Side-chain swaps in a nanobody against an EfeO-type cupredoxin-like protein

The target, an EfeO-type cupredoxin-like domain-containing protein from Burkholderiales, is modelled with this sequence: MAAVLALGLYVSQAVAQESPVVSIKEFMFVPMSTTIKAGSTVTWKNLDDEAHSIIAEGGLFRSDALDQNGTFSFRFDKPGVYKVVCGLHPNMKETITVE

The starting binder is this nanobody: QVQLVESGGGLVQAGGSLRLSCAASGNILSVYLMGWYRQTPGSQRELVATIYIDRGTGAGNTNYVDSVKGRFTISGDNAKNTVYLQMSSLKPEDTAVYYCNLFQVDTVLGKEYDYWGQGTQVTVSS

This is the structural model for those sequences.
Amino acid sequence: MAAVLALGLYVSQAVAQESPVVSIKEFMFVPMSTTIKAGSTVTWKNLDDEAHSIIAEGGLFRSDALDQNGTFSFRFDKPGVYKVVCGLHPNMKETITVE
Amino acid sequence: QVQLVESGGGLVQAGGSLRLSCAASGNILSVYLMGWYRQTPGSQRELVATIYIDRGTGAGNTNYVDSVKGRFTISGDNAKNTVYLQMSSLKPEDTAVYYCNLFQVDTVLGKEYDYWGQGTQVTVSS
């Protein structure tokens, strides 16, 4: 009689991706320009009391409204230049450059 | 470690003007916000004005609280890591301690850093 333990849970390949954070503070993206390699994920964090949202012009993505400390993440797989705005405050703009 | 040195506060009559300065030194990243907040006794510190600084491009996007729009102007001197608050048409309601702030993010670590000056008193007499 042999008890077989299934230990199949140890296979993880850490995919090393840069995960830059863009803060929203005082109605500004900080930084307003971010360059990443394709396959990287950007995380936005709202530090304002005011709600903000994260929208790619052209429709690639749209977050829900983020309350204070709310976050939104998106993985950019395709090289290009992406203009990102707050849907609630259209003059808030940034650029994500994917290489 | 960032240090902020404020100057320019004082006593002024209503309708008058003052210019505040804040010089930043230390481990300042390439992109940061600087700004001014103010506080009266018994109240929370409130935003007055902020300016976005990119040391490479000198970009200067600004934001103001509504009560100071048209009267206060924030500006920066990127060569000196210094920001100014030009205050005009001052009212007794502008009386407060004014604090300089520098905010920056290490985007790799995802860590936020807030630095504050010691505060400078502005008193507007009627």
């Amino acid at each position: 009689m042999a008890a077989v333990l299934a230990l199949g849970l140890y296979v993880s390949q850490a995919v090393a991706q840069e995960s830059p954070v863009v803060s929203i503070k005082e109605f500004m993206f900080v930084p307003m320009s971010t360059t990443i390699k394709a396959g990287s994920t950007v995380t936005w964090k709202n530090l304002d009391d005011e709600a903000h949202s994260i929208i790619a012009e052209g429709g690639l993505f749209r977050s829900d409204a983020l309350d204070q400390n709310g976050t939104f993440s998106f993985r950019f797989d395709k090289p290009g230049v992406y203009k990102v705005v707050c849907g609630l405050h259209p003059n808030m703009k940034e650029t994500i450059t994917v290489e | 470690q960032v240090q902020l040195v404020e100057s320019g506060g004082g006593l002024v009559q209503a309708g008058g003007s003052l210019r505040l300065s804040c010089a930043a030194s230390g481990n300042i990243l390439s992109v940061y916000l600087m700004g001014w907040y103010r506080q009266t006794p018994g109240s929370q510190r409130e935003l007055v004005a902020t300016i976005y600084i990119d040391r490479g491009t000198g970009a200067g996007n600004t934001n103001y609280v509504d009560s100071v729009k048209g009267r206060f102007t924030i500006s920066g001197d990127n060569a000196k890591n210094t920001v100014y608050l030009q205050m005009s048409s001052l009212k007794p309601e502008d009386t407060a301690v004014y604090y300089c702030n520098l905010f920056q993010v290490d985007t790799v670590l995802g860590k936020e850093y807030d630095y504050w000056g010691q505060g400078t008193q502005v008193t507007v007499s009627s």

The site consists of strands and loops, mostly between target Glu18 and Thr35, with Lys45 and Leu47 alongside. It mixes nonpolar surface, including Val21, Val30, Pro31 and Met32, with the charges of Lys25, Glu26 and Lys45. Numbering runs sequentially along each chain and follows no antibody scheme.

At the start, the nanobody's CDR1 and CDR2 cover much of the target stretch from Lys25 to Met32, while its framework residues Tyr37, Leu47 and Asn63 gather around target Glu26. CDR3 reaches across target Val21, Ser23 and Lys25 to Lys45 and Leu47.

Every structure and every effect on binding described here comes from computation, not experiment. Each variant is built on, and compared with, the best design so far, called the template.

1. With isoleucine in place of Val105 in CDR3, predicted binding is stronger. The valine only grazes target Val21 and Ser23, whereas isoleucine rests against target Val21 and Val30. Its extra carbon probably closes a gap between nonpolar surfaces while preserving the branched shape. Ile105 enters the template.

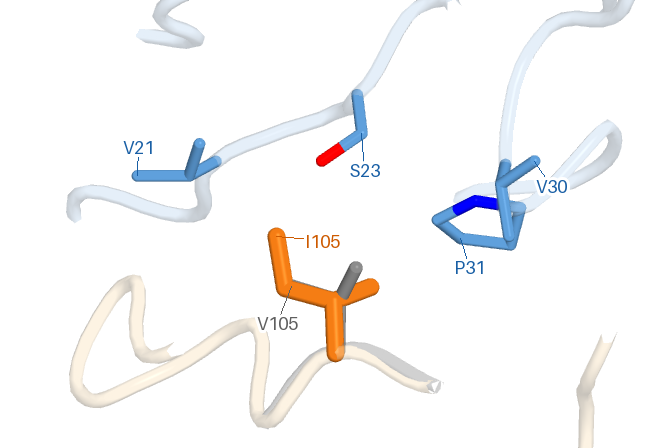
Isoleucine (orange) in place of binder Val105 (gray), with target Val21, Ser23, Val30 and Pro31 in blue. Dashes in these pictures mark polar contacts in a single prediction; a bond that most other predictions lack is treated as absent in the text.

2. Threonine in place of Phe103 in CDR3 is predicted to bind far worse. The phenylalanine ring lies across target Ser23, Lys25, Val30 and Leu47, and with threonine the nanobody cannot be placed reliably. A small polar side chain presumably cannot cover a patch that suits a broad nonpolar ring. Phe103 stays.

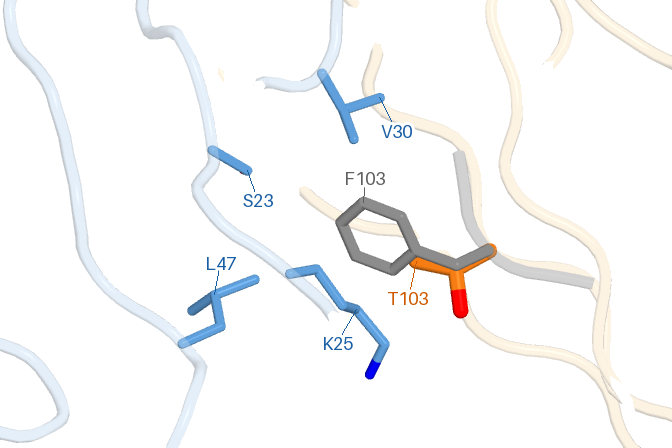
Threonine in place of binder Phe103, overlaid on the template's pose beside target Ser23, Lys25, Val30 and Leu47.

3. Leucine in place of Thr107 in CDR3 is expected to reduce affinity sharply. The threonine touches target Pro31 and shares a main-chain hydrogen bond with target Val21. The variant gives no trustworthy model of the complex, so it is only a guess that a bulkier, purely nonpolar group fits poorly beside that backbone pairing. The swap is dropped.

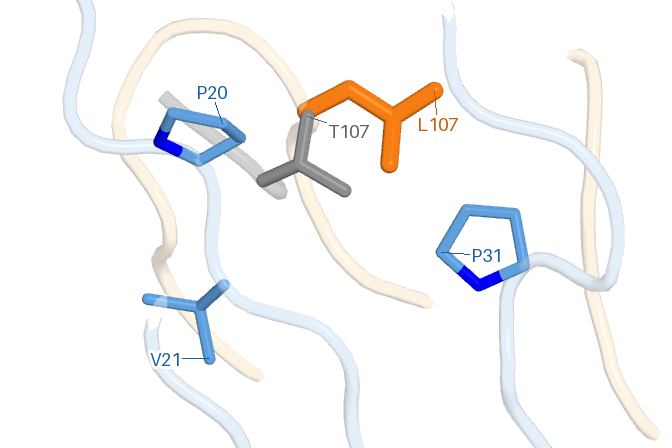
Leucine in place of binder Thr107, near target Pro20, Val21 and Pro31.

4. Glutamine in place of the same Thr107 is expected to enhance affinity. It keeps the main-chain bond to target Val21 and the contact with Pro31. It also leans on target Pro20 and adds side-chain hydrogen bonds to the Val21 backbone and to Thr34. The likely advantage is a slender stem carrying an amide out to polar partners that threonine cannot reach. Gln107 is carried forward.

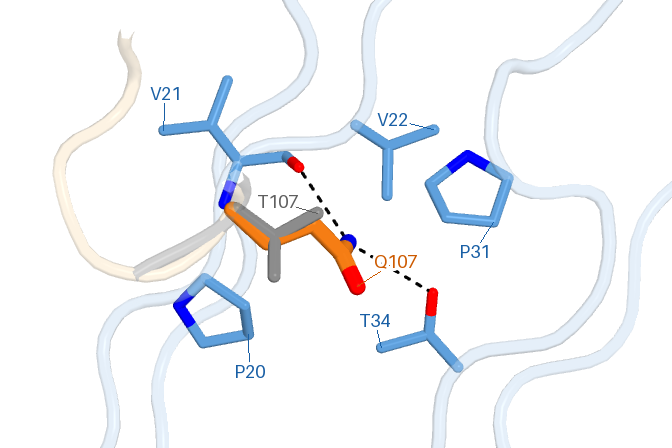
Glutamine in place of binder Thr107, with target Pro20, Val21, Pro31 and Thr34.

5. Glutamine in place of Thr50 in CDR2, with tryptophan in place of Phe103 and arginine in place of Asp114 in CDR3, is predicted to destabilize the complex severely. In the template, Thr50 touches target Glu26, Phe103 covers its patch, and Asp114 forms a salt bridge with target Lys25. The variant has no dependable pose. Crowding by larger side chains and repulsion between arginine and the target lysine are both plausible, but the swaps cannot be separated. None is kept.

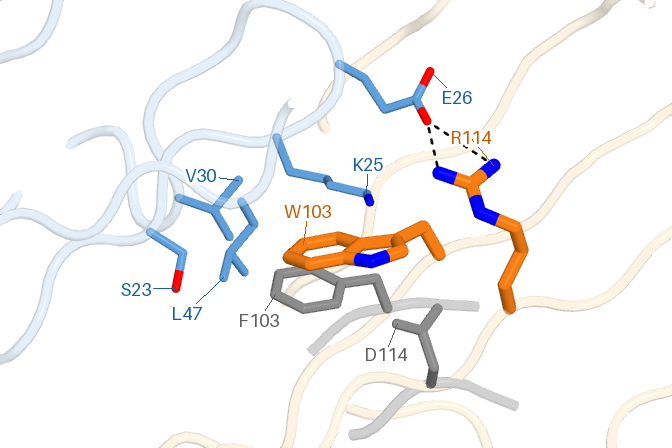
Tryptophan and arginine in place of binder Phe103 and Asp114, with target Ser23, Lys25, Glu26, Val30 and Leu47.

6. With leucine in place of Val31 in CDR1, predicted binding is much weaker. The valine sits against target Pro31, and leucine leaves the nanobody's position uncertain. The contact may already be snug, with no room for a longer side chain that branches farther out. The template retains Val31.

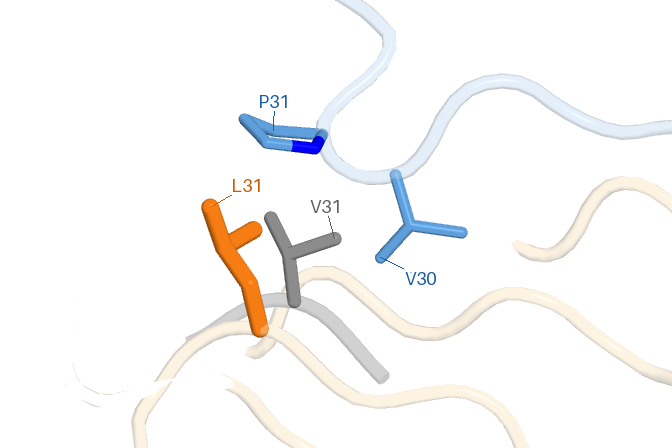
Leucine in place of binder Val31, beside target Val30 and Pro31.

7. Isoleucine in place of Leu33 in CDR1 is predicted to bind much worse. Leucine contacts target Lys25 and Val30; isoleucine keeps Val30 but trades Lys25 for Met28. The two side chains are isomers, so shape is the likely issue, although this modest shift in contacts hardly explains so large a loss. Leu33 remains.

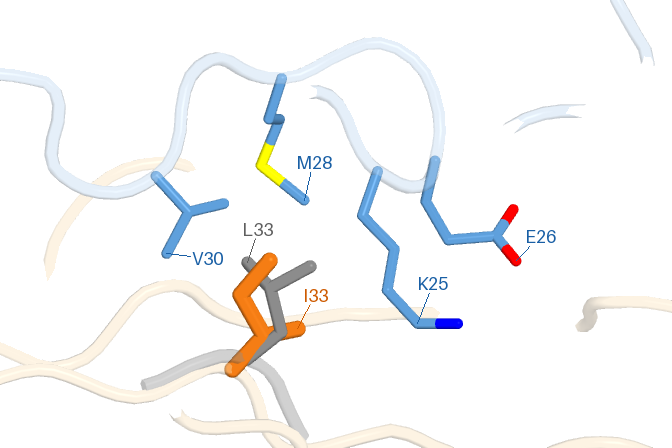
Isoleucine in place of binder Leu33, with target Lys25, Glu26, Met28 and Val30.

8. Alanine in place of Arg55 in CDR2, valine in place of Ile105 and threonine in place of Gln107 are together expected to reduce affinity greatly. Binder position 55 has no lasting target contact with either side chain. Val105 merely brushes target Val21, Ser23 and Val30, while Thr107 gives up target Pro20 and glutamine's side-chain hydrogen bonds. Undoing the earlier gains probably accounts for the loss, though a contribution from the alanine cannot be excluded. The template is unchanged.

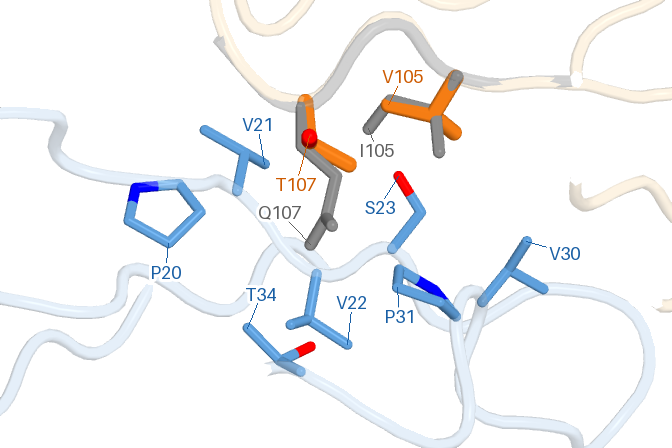
Threonine and valine in place of binder Gln107 and Ile105, with target Pro20, Val21, Val30, Pro31 and Thr34.

9. Tryptophan in place of Val108 in CDR3 is predicted to stabilize the complex. Valine makes no consistent contact with the target, but the indole reaches target Glu18 and Pro20 in a loop at one end of the site. Aromatic faces sit well against proline rings, so the gain probably comes from covering previously unused surface. Trp108 joins the template.

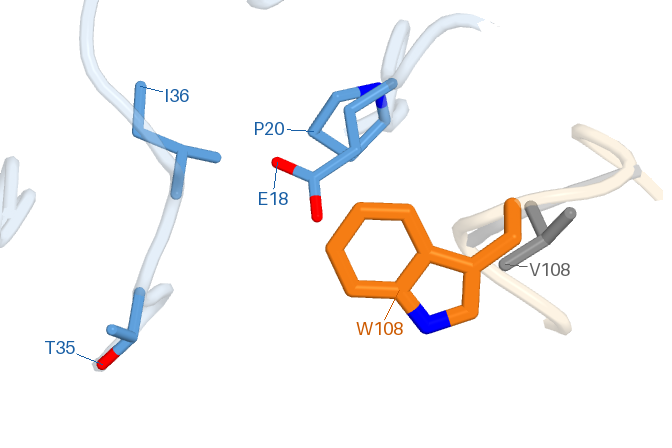
Tryptophan in place of binder Val108, near target Glu18, Pro20, Thr35 and Ile36.

10. Alanine in place of Trp108 makes predicted binding far weaker. The contacts with target Glu18 and Pro20 vanish. Farther away, binder Leu33 shifts from target Val30 to Glu26, and binder Glu112 stops packing against target Lys45. This supports the value of the large ring and suggests that it also helps seat the rest of the nanobody. Trp108 is retained.

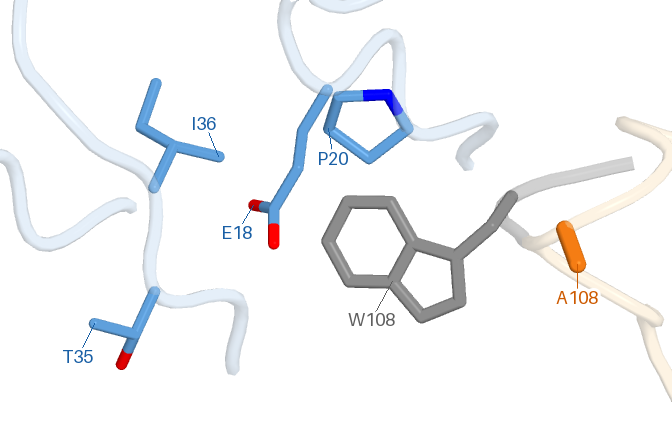
Alanine in place of binder Trp108, near target Glu18, Pro20, Thr35 and Ile36.

11. Threonine in place of Phe103, now on a template with Gln107 and Trp108, is again predicted to bind far worse. This time the pose can be interpreted: threonine touches target Lys25 but loses Ser23, Val30 and Leu47. Binder Glu112 moves its salt bridge from target Lys45 to Lys25, and binder Gln107 takes over from Ile105 in packing against target Val21. The ring thus seems to organize its neighbours as well as cover its own patch, and it stays.

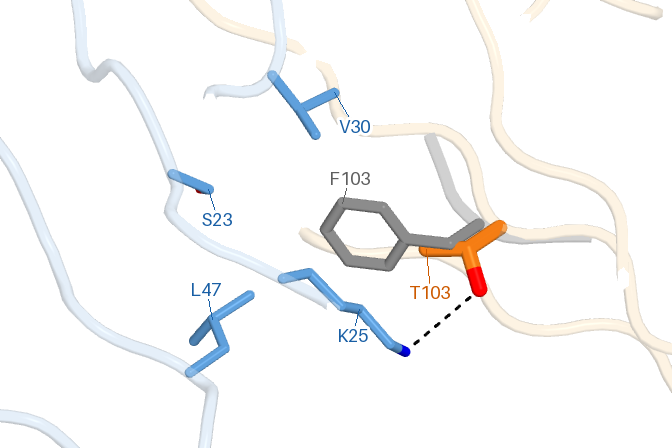
Threonine in place of binder Phe103, with target Ser23, Lys25, Val30 and Leu47.

12. Combining isoleucine in place of Leu33, threonine in place of Phe103 and arginine in place of Gln107 is predicted to destabilize the complex greatly. The original residues provide packing on target Lys25 and Val30 and hydrogen bonds to target Val21 and Thr34, and no reliable arrangement emerges without them. The first two swaps are each costly alone, so this says little about the arginine. All three are discarded.

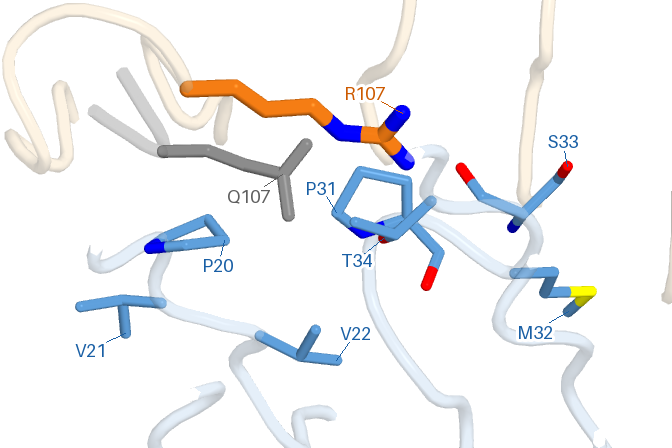
Arginine in place of binder Gln107, overlaid on the template's pose near target Pro20, Val21, Pro31 and Thr34.

13. Leucine in place of Glu112 in CDR3 is expected to reduce affinity. The glutamate lies against target Lys45 and Leu47 and pairs with the lysine's charge, while leucine keeps only the Leu47 contact. Binder Asp114 also loses its salt bridge to target Lys25. A new contact between binder Trp108 and target Ile36 apparently does not make up for the missing charge pairs. Glu112 is kept.

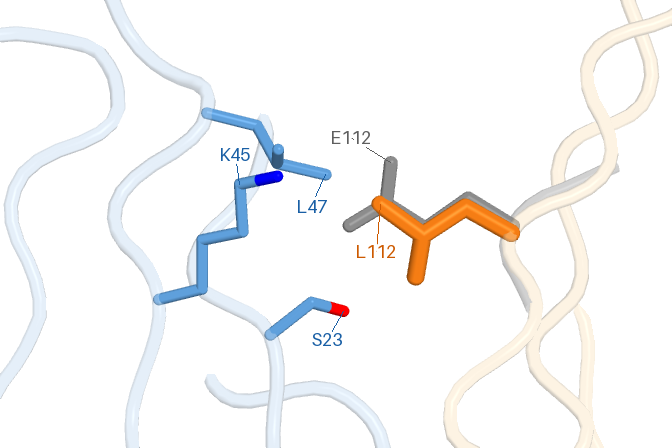
Leucine in place of binder Glu112, beside target Ser23, Lys45 and Leu47.

14. With valine in place of Thr50 in CDR2, plus arginine in place of Lys111 and phenylalanine in place of Asp114 in CDR3, predicted binding is stronger. Val50 touches target Glu26 as threonine does, and neither side chain at binder position 111 holds a target contact. Phe114 packs against target Lys25 instead of forming a salt bridge. An aromatic ring can suit both the hydrocarbon stem and the charge of a lysine, but no swap is isolated here, so the credit belongs to the set. All three enter the template.

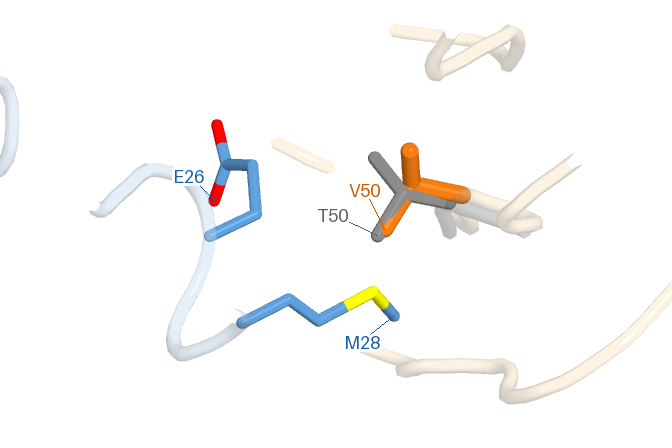
Valine in place of binder Thr50, with target Glu26 and Met28.

15. Threonine in place of Phe103 on this updated template is expected to reduce affinity steeply. With the ring gone from target Ser23, Lys25, Val30 and Leu47, the modelled nanobody finds no convincing position. Binder Phe114 evidently cannot stand in for it, despite also touching target Lys25. The template stands.

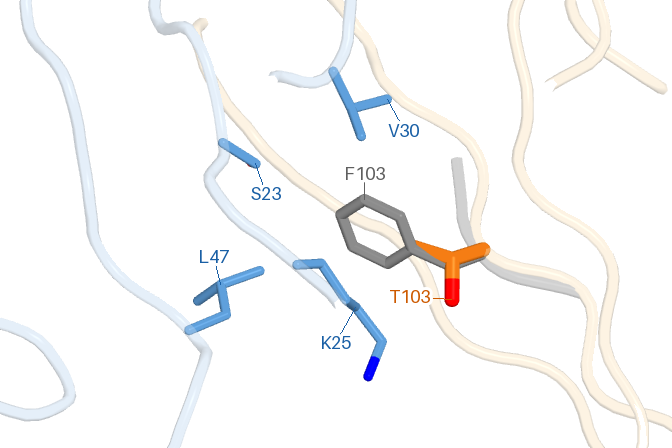
Threonine in place of binder Phe103, superposed on the template's pose with target Ser23, Lys25, Val30 and Leu47.

16. Serine in place of Phe103 is predicted to bind far worse as well. It removes the same broad contact, and again the pose is uncertain. Because serine is unbranched, the shared problem is more likely the loss of a large nonpolar surface than threonine's particular shape. Phe103 remains.

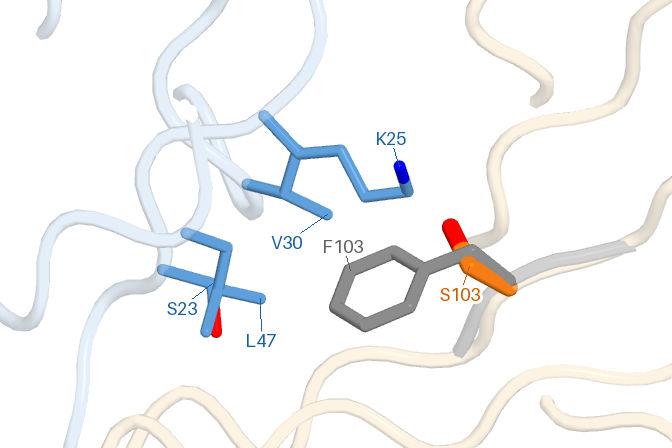
Serine in place of binder Phe103, overlaid on the template's pose with target Ser23, Lys25, Val30 and Leu47.

17. Tryptophan in place of Gln107 is predicted to destabilize the complex markedly. It keeps the main-chain bond to target Val21 and spreads over Pro20, Val21, Pro31, Thr34 and Ile36. However, glutamine's side-chain hydrogen bonds to the target's Val21 backbone and Thr34 are lost. Wider contact is not necessarily better, perhaps because the ring covers polar groups without satisfying them. Gln107 stays.

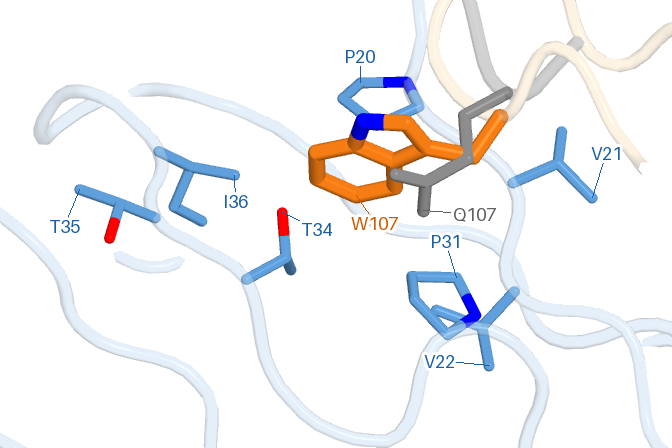
Tryptophan in place of binder Gln107, with target Pro20, Val21, Pro31, Thr34 and Ile36.

18. Arginine in place of Leu33, tryptophan in place of Tyr52 in CDR2 and proline in place of Ile105 make predicted binding much weaker. In the template, Tyr52 lies along target Met28, Val30, Pro31 and Met32 and hydrogen-bonds to the Met32 backbone. Binder Leu33 and Ile105 also close in on target Val30. The variant cannot be docked with confidence, and a buried charge, an oversized ring or a constrained CDR3 backbone could each be responsible. None of the swaps is adopted.

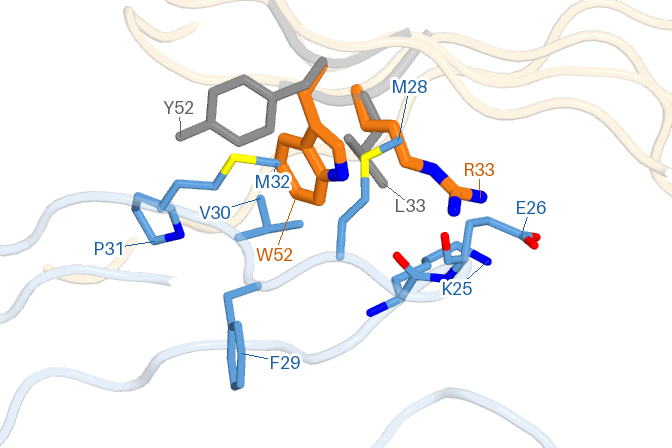
Tryptophan and arginine in place of binder Tyr52 and Leu33, overlaid on the template's pose near target Lys25, Met28, Val30, Pro31 and Met32.

19. Lysine in place of Gln107 is predicted to bind far worse. All of glutamine's contacts with target Pro20, Val21, Pro31 and Thr34 disappear. The nanobody adopts a different pose, in which the lysine forms a salt bridge with target Glu50, outside the original site. That bridge is best read as a sign of displacement, and the swap is dropped.

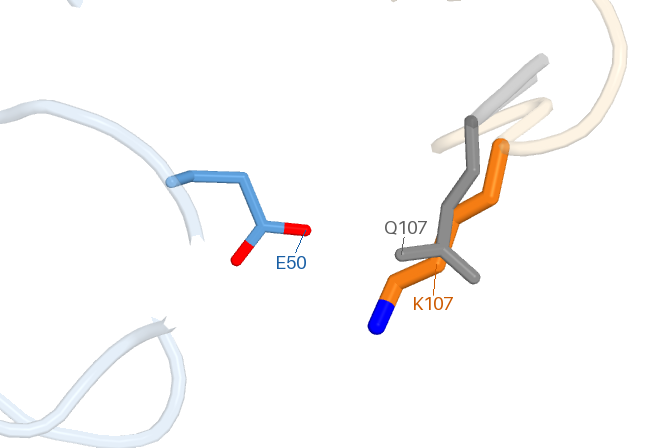
Lysine in place of binder Gln107 near target Glu50, with the template nanobody laid onto the variant's pose.

The best design overall is variant 14, which is predicted to bind far better than the starting nanobody and has a confidently modelled interface. It differs from the start in carrying Val50, Ile105, Gln107, Trp108, Arg111 and Phe114.

Its sequence is: QVQLVESGGGLVQAGGSLRLSCAASGNILSVYLMGWYRQTPGSQRELVAVIYIDRGTGAGNTNYVDSVKGRFTISGDNAKNTVYLQMSSLKPEDTAVYYCNLFQIDQWLGREYFYWGQGTQVTVSS

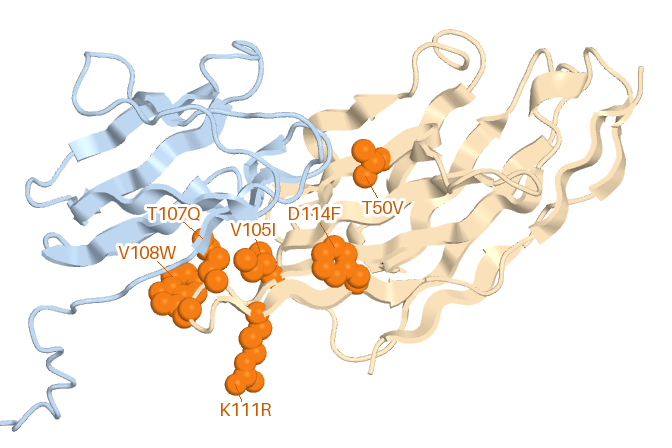
The whole final complex, with the target pale blue, the nanobody pale orange and the side chains that differ from the start as orange spheres.

Against this target, the predictions favor a closely fitted nonpolar core around target Val30 and Lys25. On the binder, that means phenylalanine at 103, leucine at 33 and isoleucine at 105, with a compact valine at 31 against target Pro31. Binder Tyr52 and the framework residues around target Glu26 make contacts in both the starting and final designs, although none is tested alone.

Around that core, the predictions favor glutamine at binder position 107 to hydrogen-bond with the target's Val21 backbone and Thr34, tryptophan at 108 to reach target Glu18 and Pro20, and glutamate at 112 to pair with target Lys45. Binder Val50, Arg111 and Phe114 are supported only as a group, which suggests that target Lys25 can be met by packing as well as by an opposite charge.

The binder swaps they disfavor are small polar residues at 103, alanine at 108, leucine at 112, and leucine, tryptophan or lysine at 107. Even the conservative swaps tried at 31 and 33 carry a large predicted cost, so exact shape appears to matter there along with hydrophobic character.